Engineer: The target is a bacterial HMA domain-containing protein: MIHQNTIYTAGIETEEQVSQLTERISNMIGVHQVNINIIDGQVTVSYETPANLNSIEKEIYDEGYKIVF

The starting binder is a nanobody: QVQLQESGGGLVAAGGSLRLSCAASGNISSILVTGWYRQAPGKERELVASILNKGLTLYADSVKGRFTISRDNAKNTVYLAMASLKPEDTAVYYCAALTKDSEYFYSTSEEAYDYWGQGTQVTVSS

How does it sit?

Analyst: Its CDR3 runs along the target's K66–I67–V68 strand. Numbering each chain sequentially, binder F105 and S107 pair backbones with target I67, while binder Y106 reaches helix residues E57 and Y61. CDR2 covers target Y8, V68 and F69 and reaches the loops at I12 and I38; CDR1 touches target A10 and G11. All structures and binding effects here are computed estimates that experiments would need to confirm.

Engineer: What do K100I and F105Q do to binding? Binder K100 grazes target K66, and F105 rests on target Y61 besides pairing with I67.

Analyst: They are predicted to impair it. No reliable pose emerges. Losing the ring against target Y61 may matter, but the two substitutions cannot be separated.

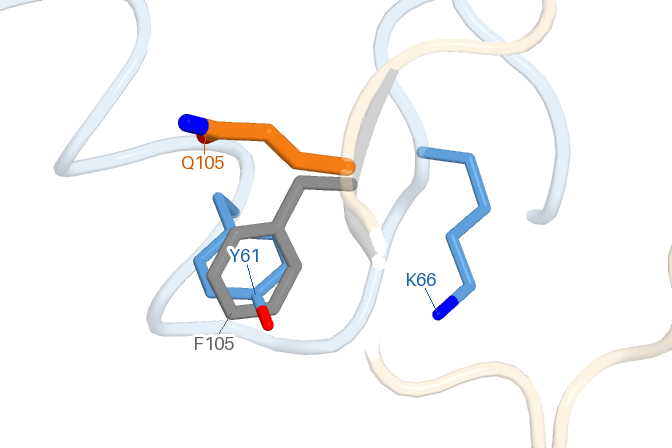
F105Q beside target Y61 and K66, with the old side chain gray, the new one orange and target residues blue. Each close-up shows one of several predicted models, with close polar atoms joined by dashes; only those that persist from model to model count as bonds in the text.

Engineer: Would K54F, L56N, K100E and T108M strengthen the grip? Binder K54 hydrogen-bonds to the backbone of target I12 and I38 and touches D40. Binder L56, K100 and T108 meet target Y8, K66 (faintly) and F69, respectively.

Analyst: No, the predicted grip weakens, and the placement is uncertain. Phenylalanine cannot donate lysine's hydrogen bonds, which is one possible cost.

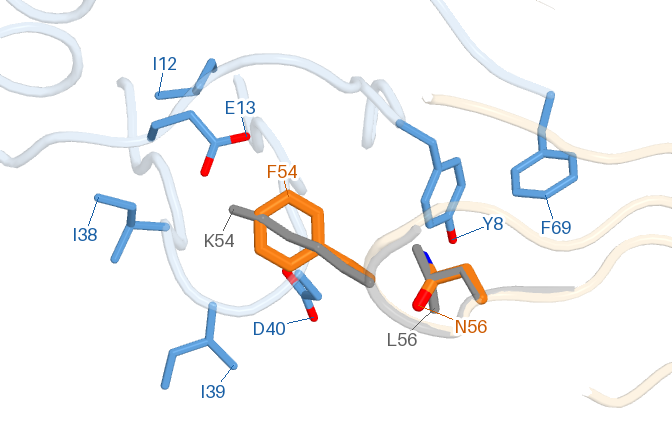
K54F and L56N laid onto the earlier pose, near target Y8, I12, I38 and D40.

Engineer: Is L56F with S107E an improvement or a regression? Binder L56 leans on target Y8. S107 pairs with target I67, touches V68 and hydrogen-bonds to F69's backbone.

Analyst: A predicted regression, with no trustworthy pose. A charged glutamate side chain cannot donate a hydrogen bond as serine can, which may contribute.

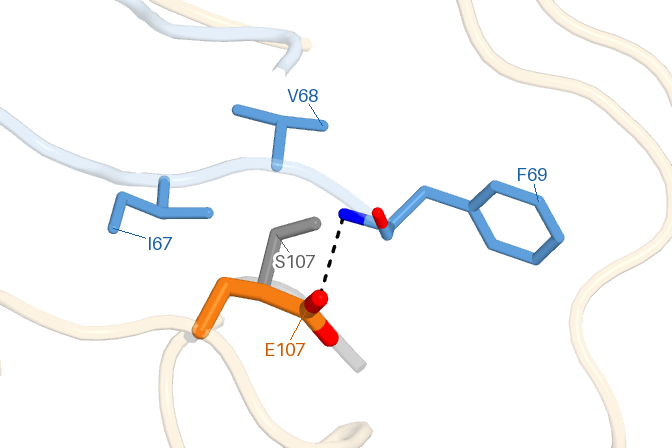
S107E beside target I67, V68 and F69.

Engineer: Does a candidate with L52F and F105Y gain or lose affinity? Binder L52 sits on target V68, and F105 on target Y61.

Analyst: It loses predicted affinity. Both side chains grow, so crowding is conceivable, but the model is too uncertain to show it.

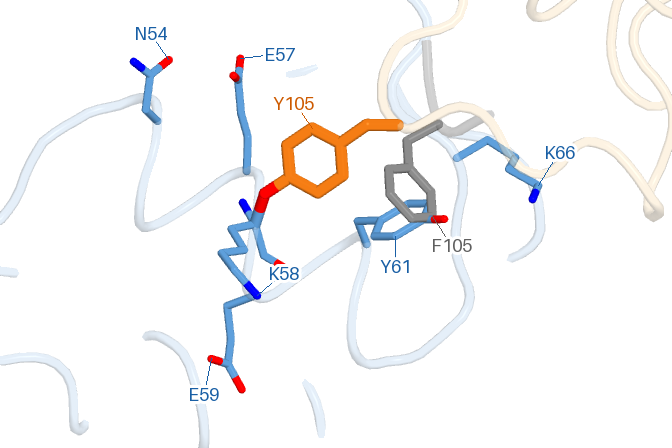
F105Y near target E57, Y61 and K66.

Engineer: If K54G and T57I were the only differences, would binding stay the same? Binder K54 bonds to target I12 and I38; binder T57 has no lasting contact.

Analyst: No, it is expected to decrease, and the complex is unresolved. Glycine removes the amine that reaches both target loops, a plausible cause, though T57I could affect CDR2's shape.

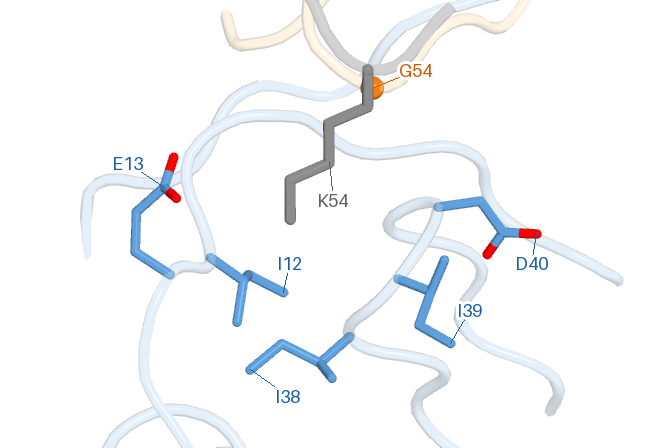
K54G laid onto the earlier pose, near target I12, I38 and D40.

Engineer: Explain what L98F, Y104K, F105H and S107N do. Binder L98 touches target K66, and Y104's backbone bonds to it. F105 lies on target Y61, and both F105 and S107 pair with I67.

Analyst: They greatly enhance predicted binding, and this candidate becomes the incumbent. Binder F98 touches target V68 as well as K66, and binder Y106 gains target F69. K104, H105 and N107 keep their predecessors' contacts, including the bond from 107 to target F69's backbone. The larger ring at 98 may cover the strand better while histidine preserves a flat face for target Y61, but no single substitution can be credited.

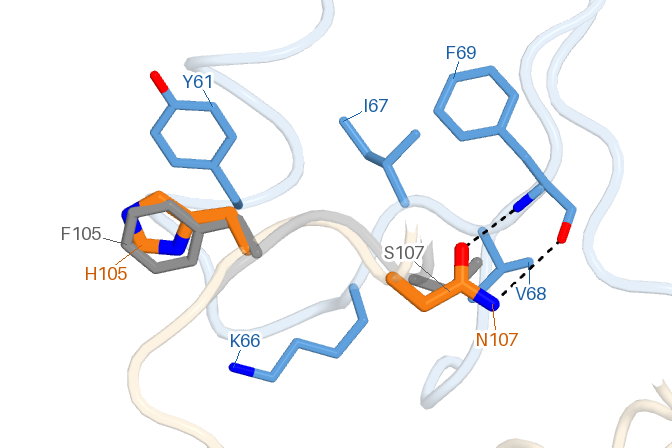
S107N and F105H beside target Y61 and K66 through F69.

Engineer: Would L56M and N107S strengthen the grip? Binder L56 touches target Y8, and N107 holds target I67, V68 and F69.

Analyst: Yes, predicted binding strengthens, making this the incumbent. Binder M56 spans target Y8 and F69, perhaps because flexible methionine can fit against both rings. Serine keeps all of asparagine's contacts, although binder Y106 loses target F69. The earlier three substitutions at 98, 104 and 105 carry forward.

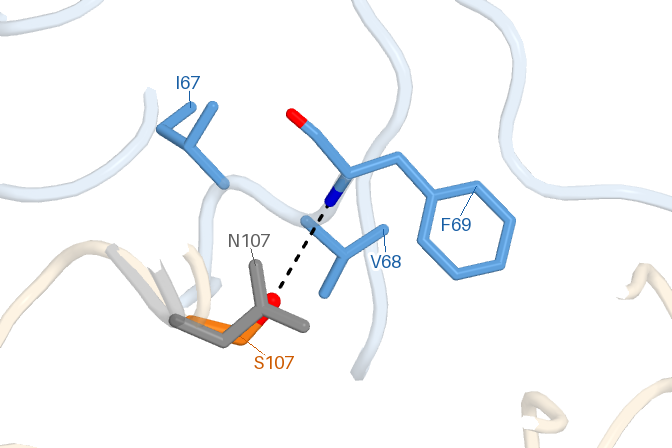
N107S beside target I67, V68 and F69.

Engineer: Is K54I with S107V an improvement or a regression? Binder K54 bonds to the backbone of target I12 and I38, and S107 to that of F69.

Analyst: A large predicted regression. Binder I54 merely touches target D40. V107 keeps the pairing with target I67 and the V68 contact but loses the F69 bond, and binder V33 comes off target V68. Both new side chains are nonpolar, so they probably leave target backbone groups without partners.

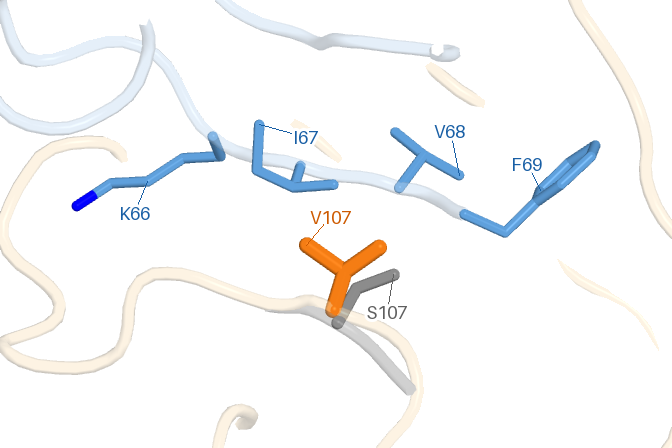
S107V beside target K66, I67, V68 and F69.

Engineer: Does affinity rise or fall with S50G, L58S, Y106W and S107H? Binder S50 brushes target F69, which L58 and S107 also contact. Y106 hydrogen-bonds to target E57 and lies against Y61 and I67.

Analyst: Predicted affinity falls sharply, with no dependable placement. Tryptophan lacks the hydroxyl suited to target E57, and serine at 58 offers F69 little nonpolar surface; either could hurt.

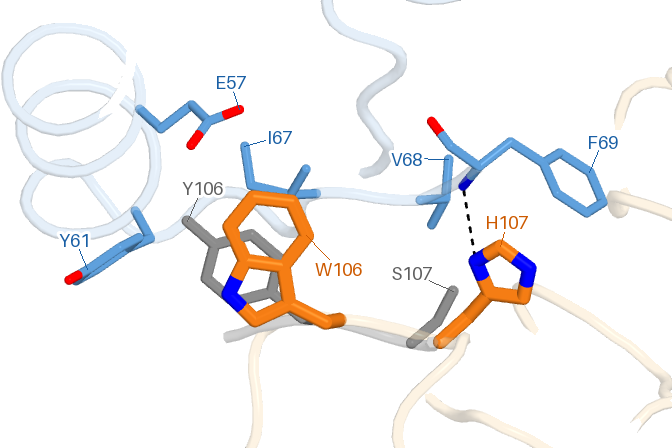
S107H and Y106W near target E57, Y61, I67 and F69.

Engineer: With L52H, M56G, F98L and K104Y, would binding stay the same? Binder L52 covers target V68 and F69, M56 covers Y8 and F69, and F98 and K104 contact target K66.

Analyst: No, it is predicted to drop steeply, and the pose is unsettled. Two substitutions restore starting residues; the other two may strip nonpolar cover from target Y8, V68 and F69.

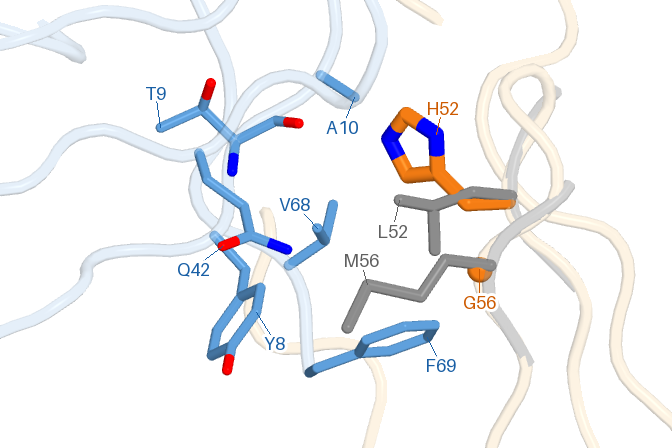
L52H and M56G laid onto the earlier pose, near target Y8, V68 and F69.

Engineer: What do S50R, F98L, K100R and Y106H do? Binder S50 skims target F69 and F98 touches K66. In the incumbent, K100 forms a salt bridge with target E13, while Y106 bonds to target E57.

Analyst: They severely impair predicted binding, leaving no credible pose. Arginine keeps the charge at 100, but histidine at 106 may fall short of target E57, and arginine at 50 may be too large.

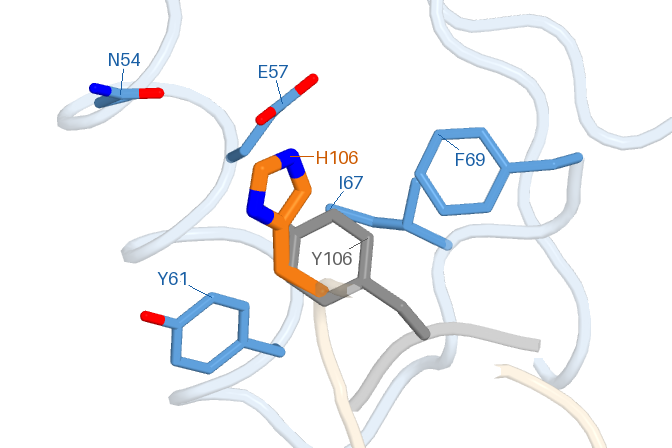
Y106H near target E57, Y61 and I67.

Engineer: Would F98Y and H105V tighten the grip? Binder F98 rests on target K66; H105 rests on Y61 and pairs with I67.

Analyst: No, the modelled grip is much weaker, and its geometry is unclear. Valine has no ring to lay against target Y61, though the added hydroxyl at 98 could also be responsible.

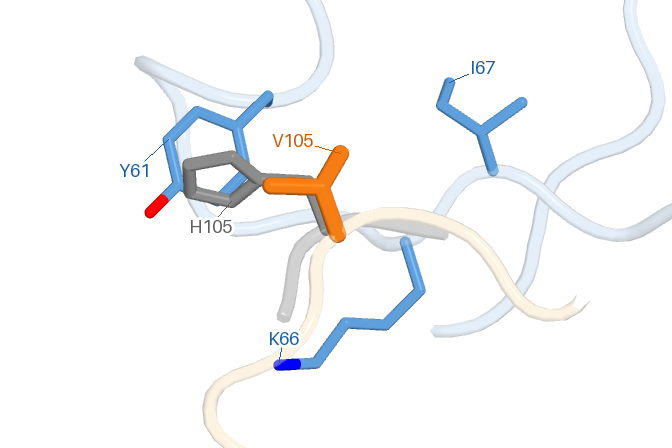
H105V beside target Y61, K66 and I67.

Engineer: Do S50N, M56Y, L58V and S107E make an improvement or a regression? All four original residues meet target F69, S50 only faintly, and M56 also touches target Y8.

Analyst: A major predicted regression. Binder N50 has no stable contact, Y56 retains only target Y8, and E107 loses the bond to F69's backbone while still pairing with I67. V58 stays on target F69. Three contacts with that one target residue disappear together, which likely explains much of the loss.

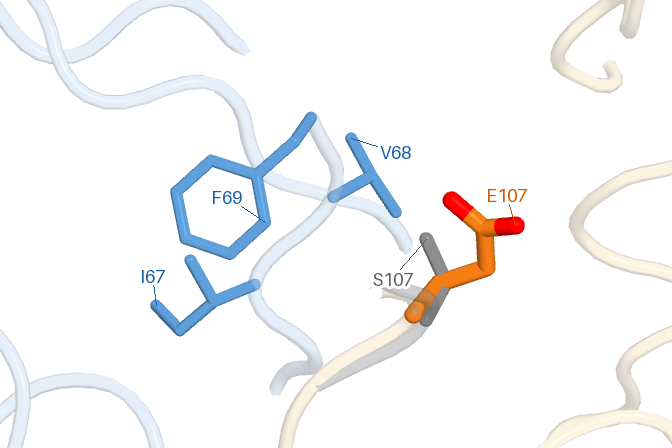
S107E beside target I67, V68 and F69.

Engineer: Is affinity gained or lost with L58I, K104W, Y106V and S107V? Binder L58 and S107 contact target F69, K104's backbone bonds to K66, and Y106 holds target E57, Y61 and I67.

Analyst: A great deal is lost, by prediction, and no pose is convincing. The two valines remove hydroxyls that serve target E57 and F69, so missing hydrogen bonds are a reasonable suspect.

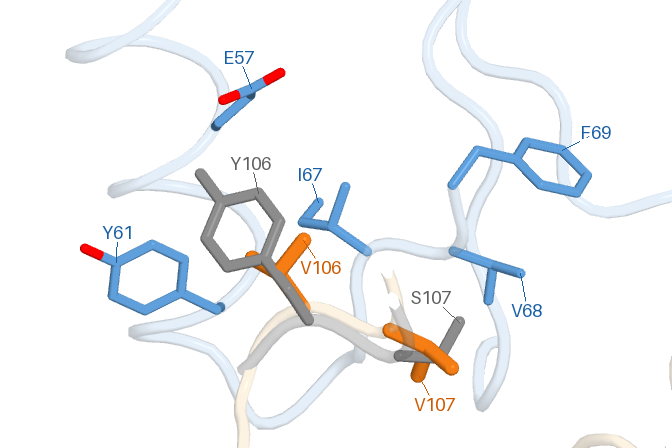
Y106V and S107V near target E57, Y61, I67 and F69.

Engineer: Would binding hold steady with K54F, M56W, H105W and S107F? Binder K54 bonds to target I12 and I38, M56 spans Y8 and F69, H105 lies on Y61, and S107 bonds to F69.

Analyst: No, it is expected to fall a long way. The nanobody cannot be placed with assurance. Four bulky rings could crowd the interface, and two of them replace hydrogen-bond donors.

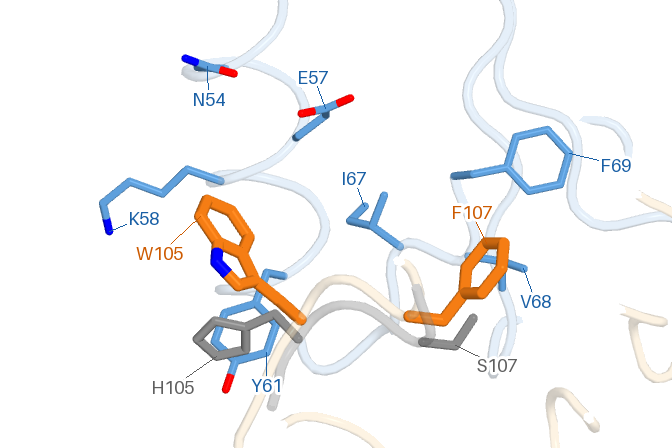
H105W and S107F near target Y61, I67, V68 and F69.

Engineer: What about L32E, L52K, S102Y and T108S? Binder L32 touches target A10 and K66, L52 covers V68 and F69, S102's backbone bonds to K66, and T108 touches F69.

Analyst: They greatly impair predicted binding, and the arrangement is left in doubt. Replacing two leucines with charged residues may force those charges against nonpolar surface such as target A10 and V68.

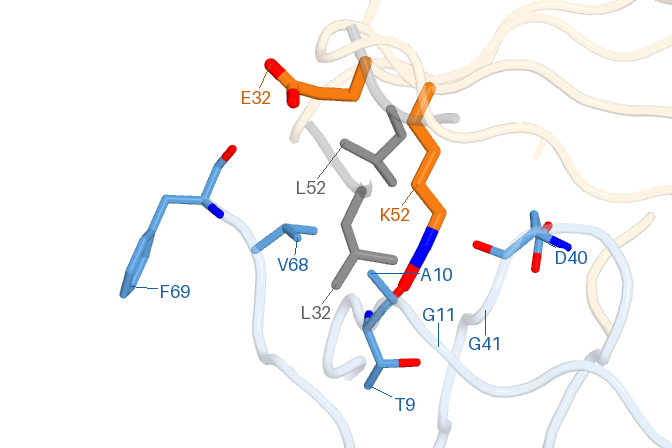
L52K and L32E near target A10, G11, V68 and F69.

Engineer: Would M56G and H105Y strengthen the grip? Binder M56 spans target Y8 and F69; H105 touches Y61 and pairs with I67.

Analyst: No, the predicted grip weakens greatly. Binder G56 loses target Y8 and hardly reaches F69, whereas Y105 keeps histidine's contacts. That points toward the lost methionine packing, without clearing the tyrosine.

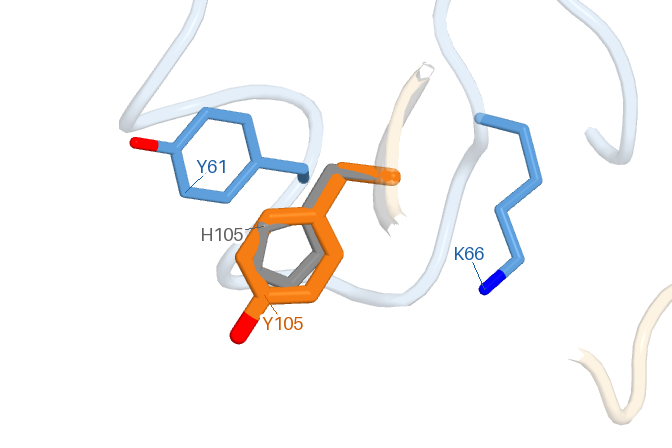
H105Y beside target Y61 and K66.

Engineer: Are K54T, L58Y, F98I and S102E an improvement or a regression? Binder K54 bonds to target I12 and I38, L58 touches F69, and F98 and S102 contact K66.

Analyst: A large predicted regression, without a reliable structure. Threonine can donate a hydrogen bond but is probably too short to bridge the target loops as lysine does; the other substitutions may add to the cost.

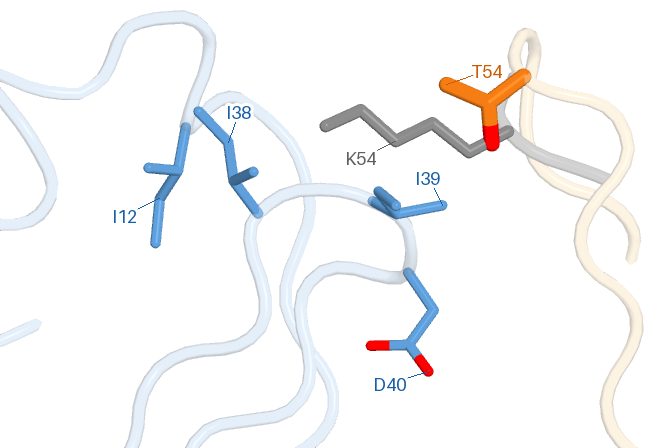
K54T near target I12, I38 and D40.

Engineer: Does a candidate with L52N, M56G, F98L and H105Y gain or lose affinity? Binder L52 and M56 cover target V68, Y8 and F69 between them; F98 touches K66, and H105 touches Y61.

Analyst: It loses much of its predicted affinity, and its docking is uncertain. It includes the M56G and H105Y pair that already fares poorly, so the effects of L52N and F98L are unclear.

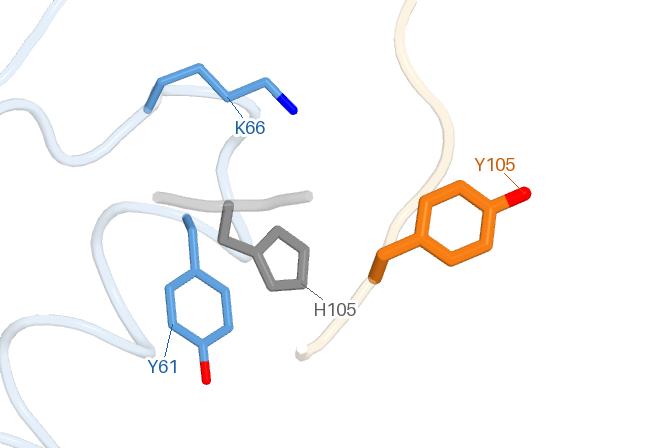
H105Y laid onto the earlier pose, beside target Y61 and K66.

Engineer: Which design is best overall?

Analyst: The incumbent carrying L56M, L98F, Y104K and F105H, with serine restored at 107. It is predicted to bind far better than the start, with moderate confidence in the interface. Its sequence is: QVQLQESGGGLVAAGGSLRLSCAASGNISSILVTGWYRQAPGKERELVASILNKGMTLYADSVKGRFTISRDNAKNTVYLAMASLKPEDTAVYYCAAFTKDSEKHYSTSEEAYDYWGQGTQVTVSS

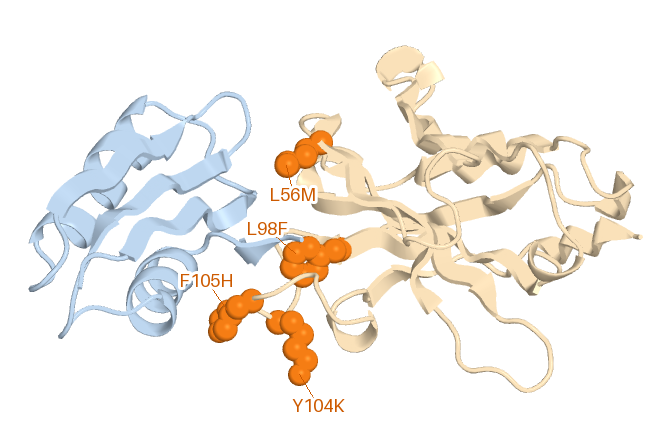
The final complex, with the target pale blue, the binder pale orange and side chains that differ from the start as orange spheres.

Engineer: What does this target want from a binder?

Analyst: The predictions favor a CDR3 that pairs with target I67 through binder positions 105 and 107 and bonds to target K66 through the backbone at 102 and 104. They favor histidine at 105 against target Y61, tyrosine at 106 for E57, phenylalanine at 98 on K66, and a small polar residue at 107 for F69's backbone. Binder K54 supplies a long donor for target I12 and I38, and K100 a charge for E13. Nonpolar L32, V33, L52, M56 and L58 on the binder cover target A10, V68, Y8 and F69.

They disfavor removing the donors at binder 54, 106 or 107, putting glycine or large rings at 56, and placing charges at 32 or 52. Because substitutions always come in groups here, each preference is an inference.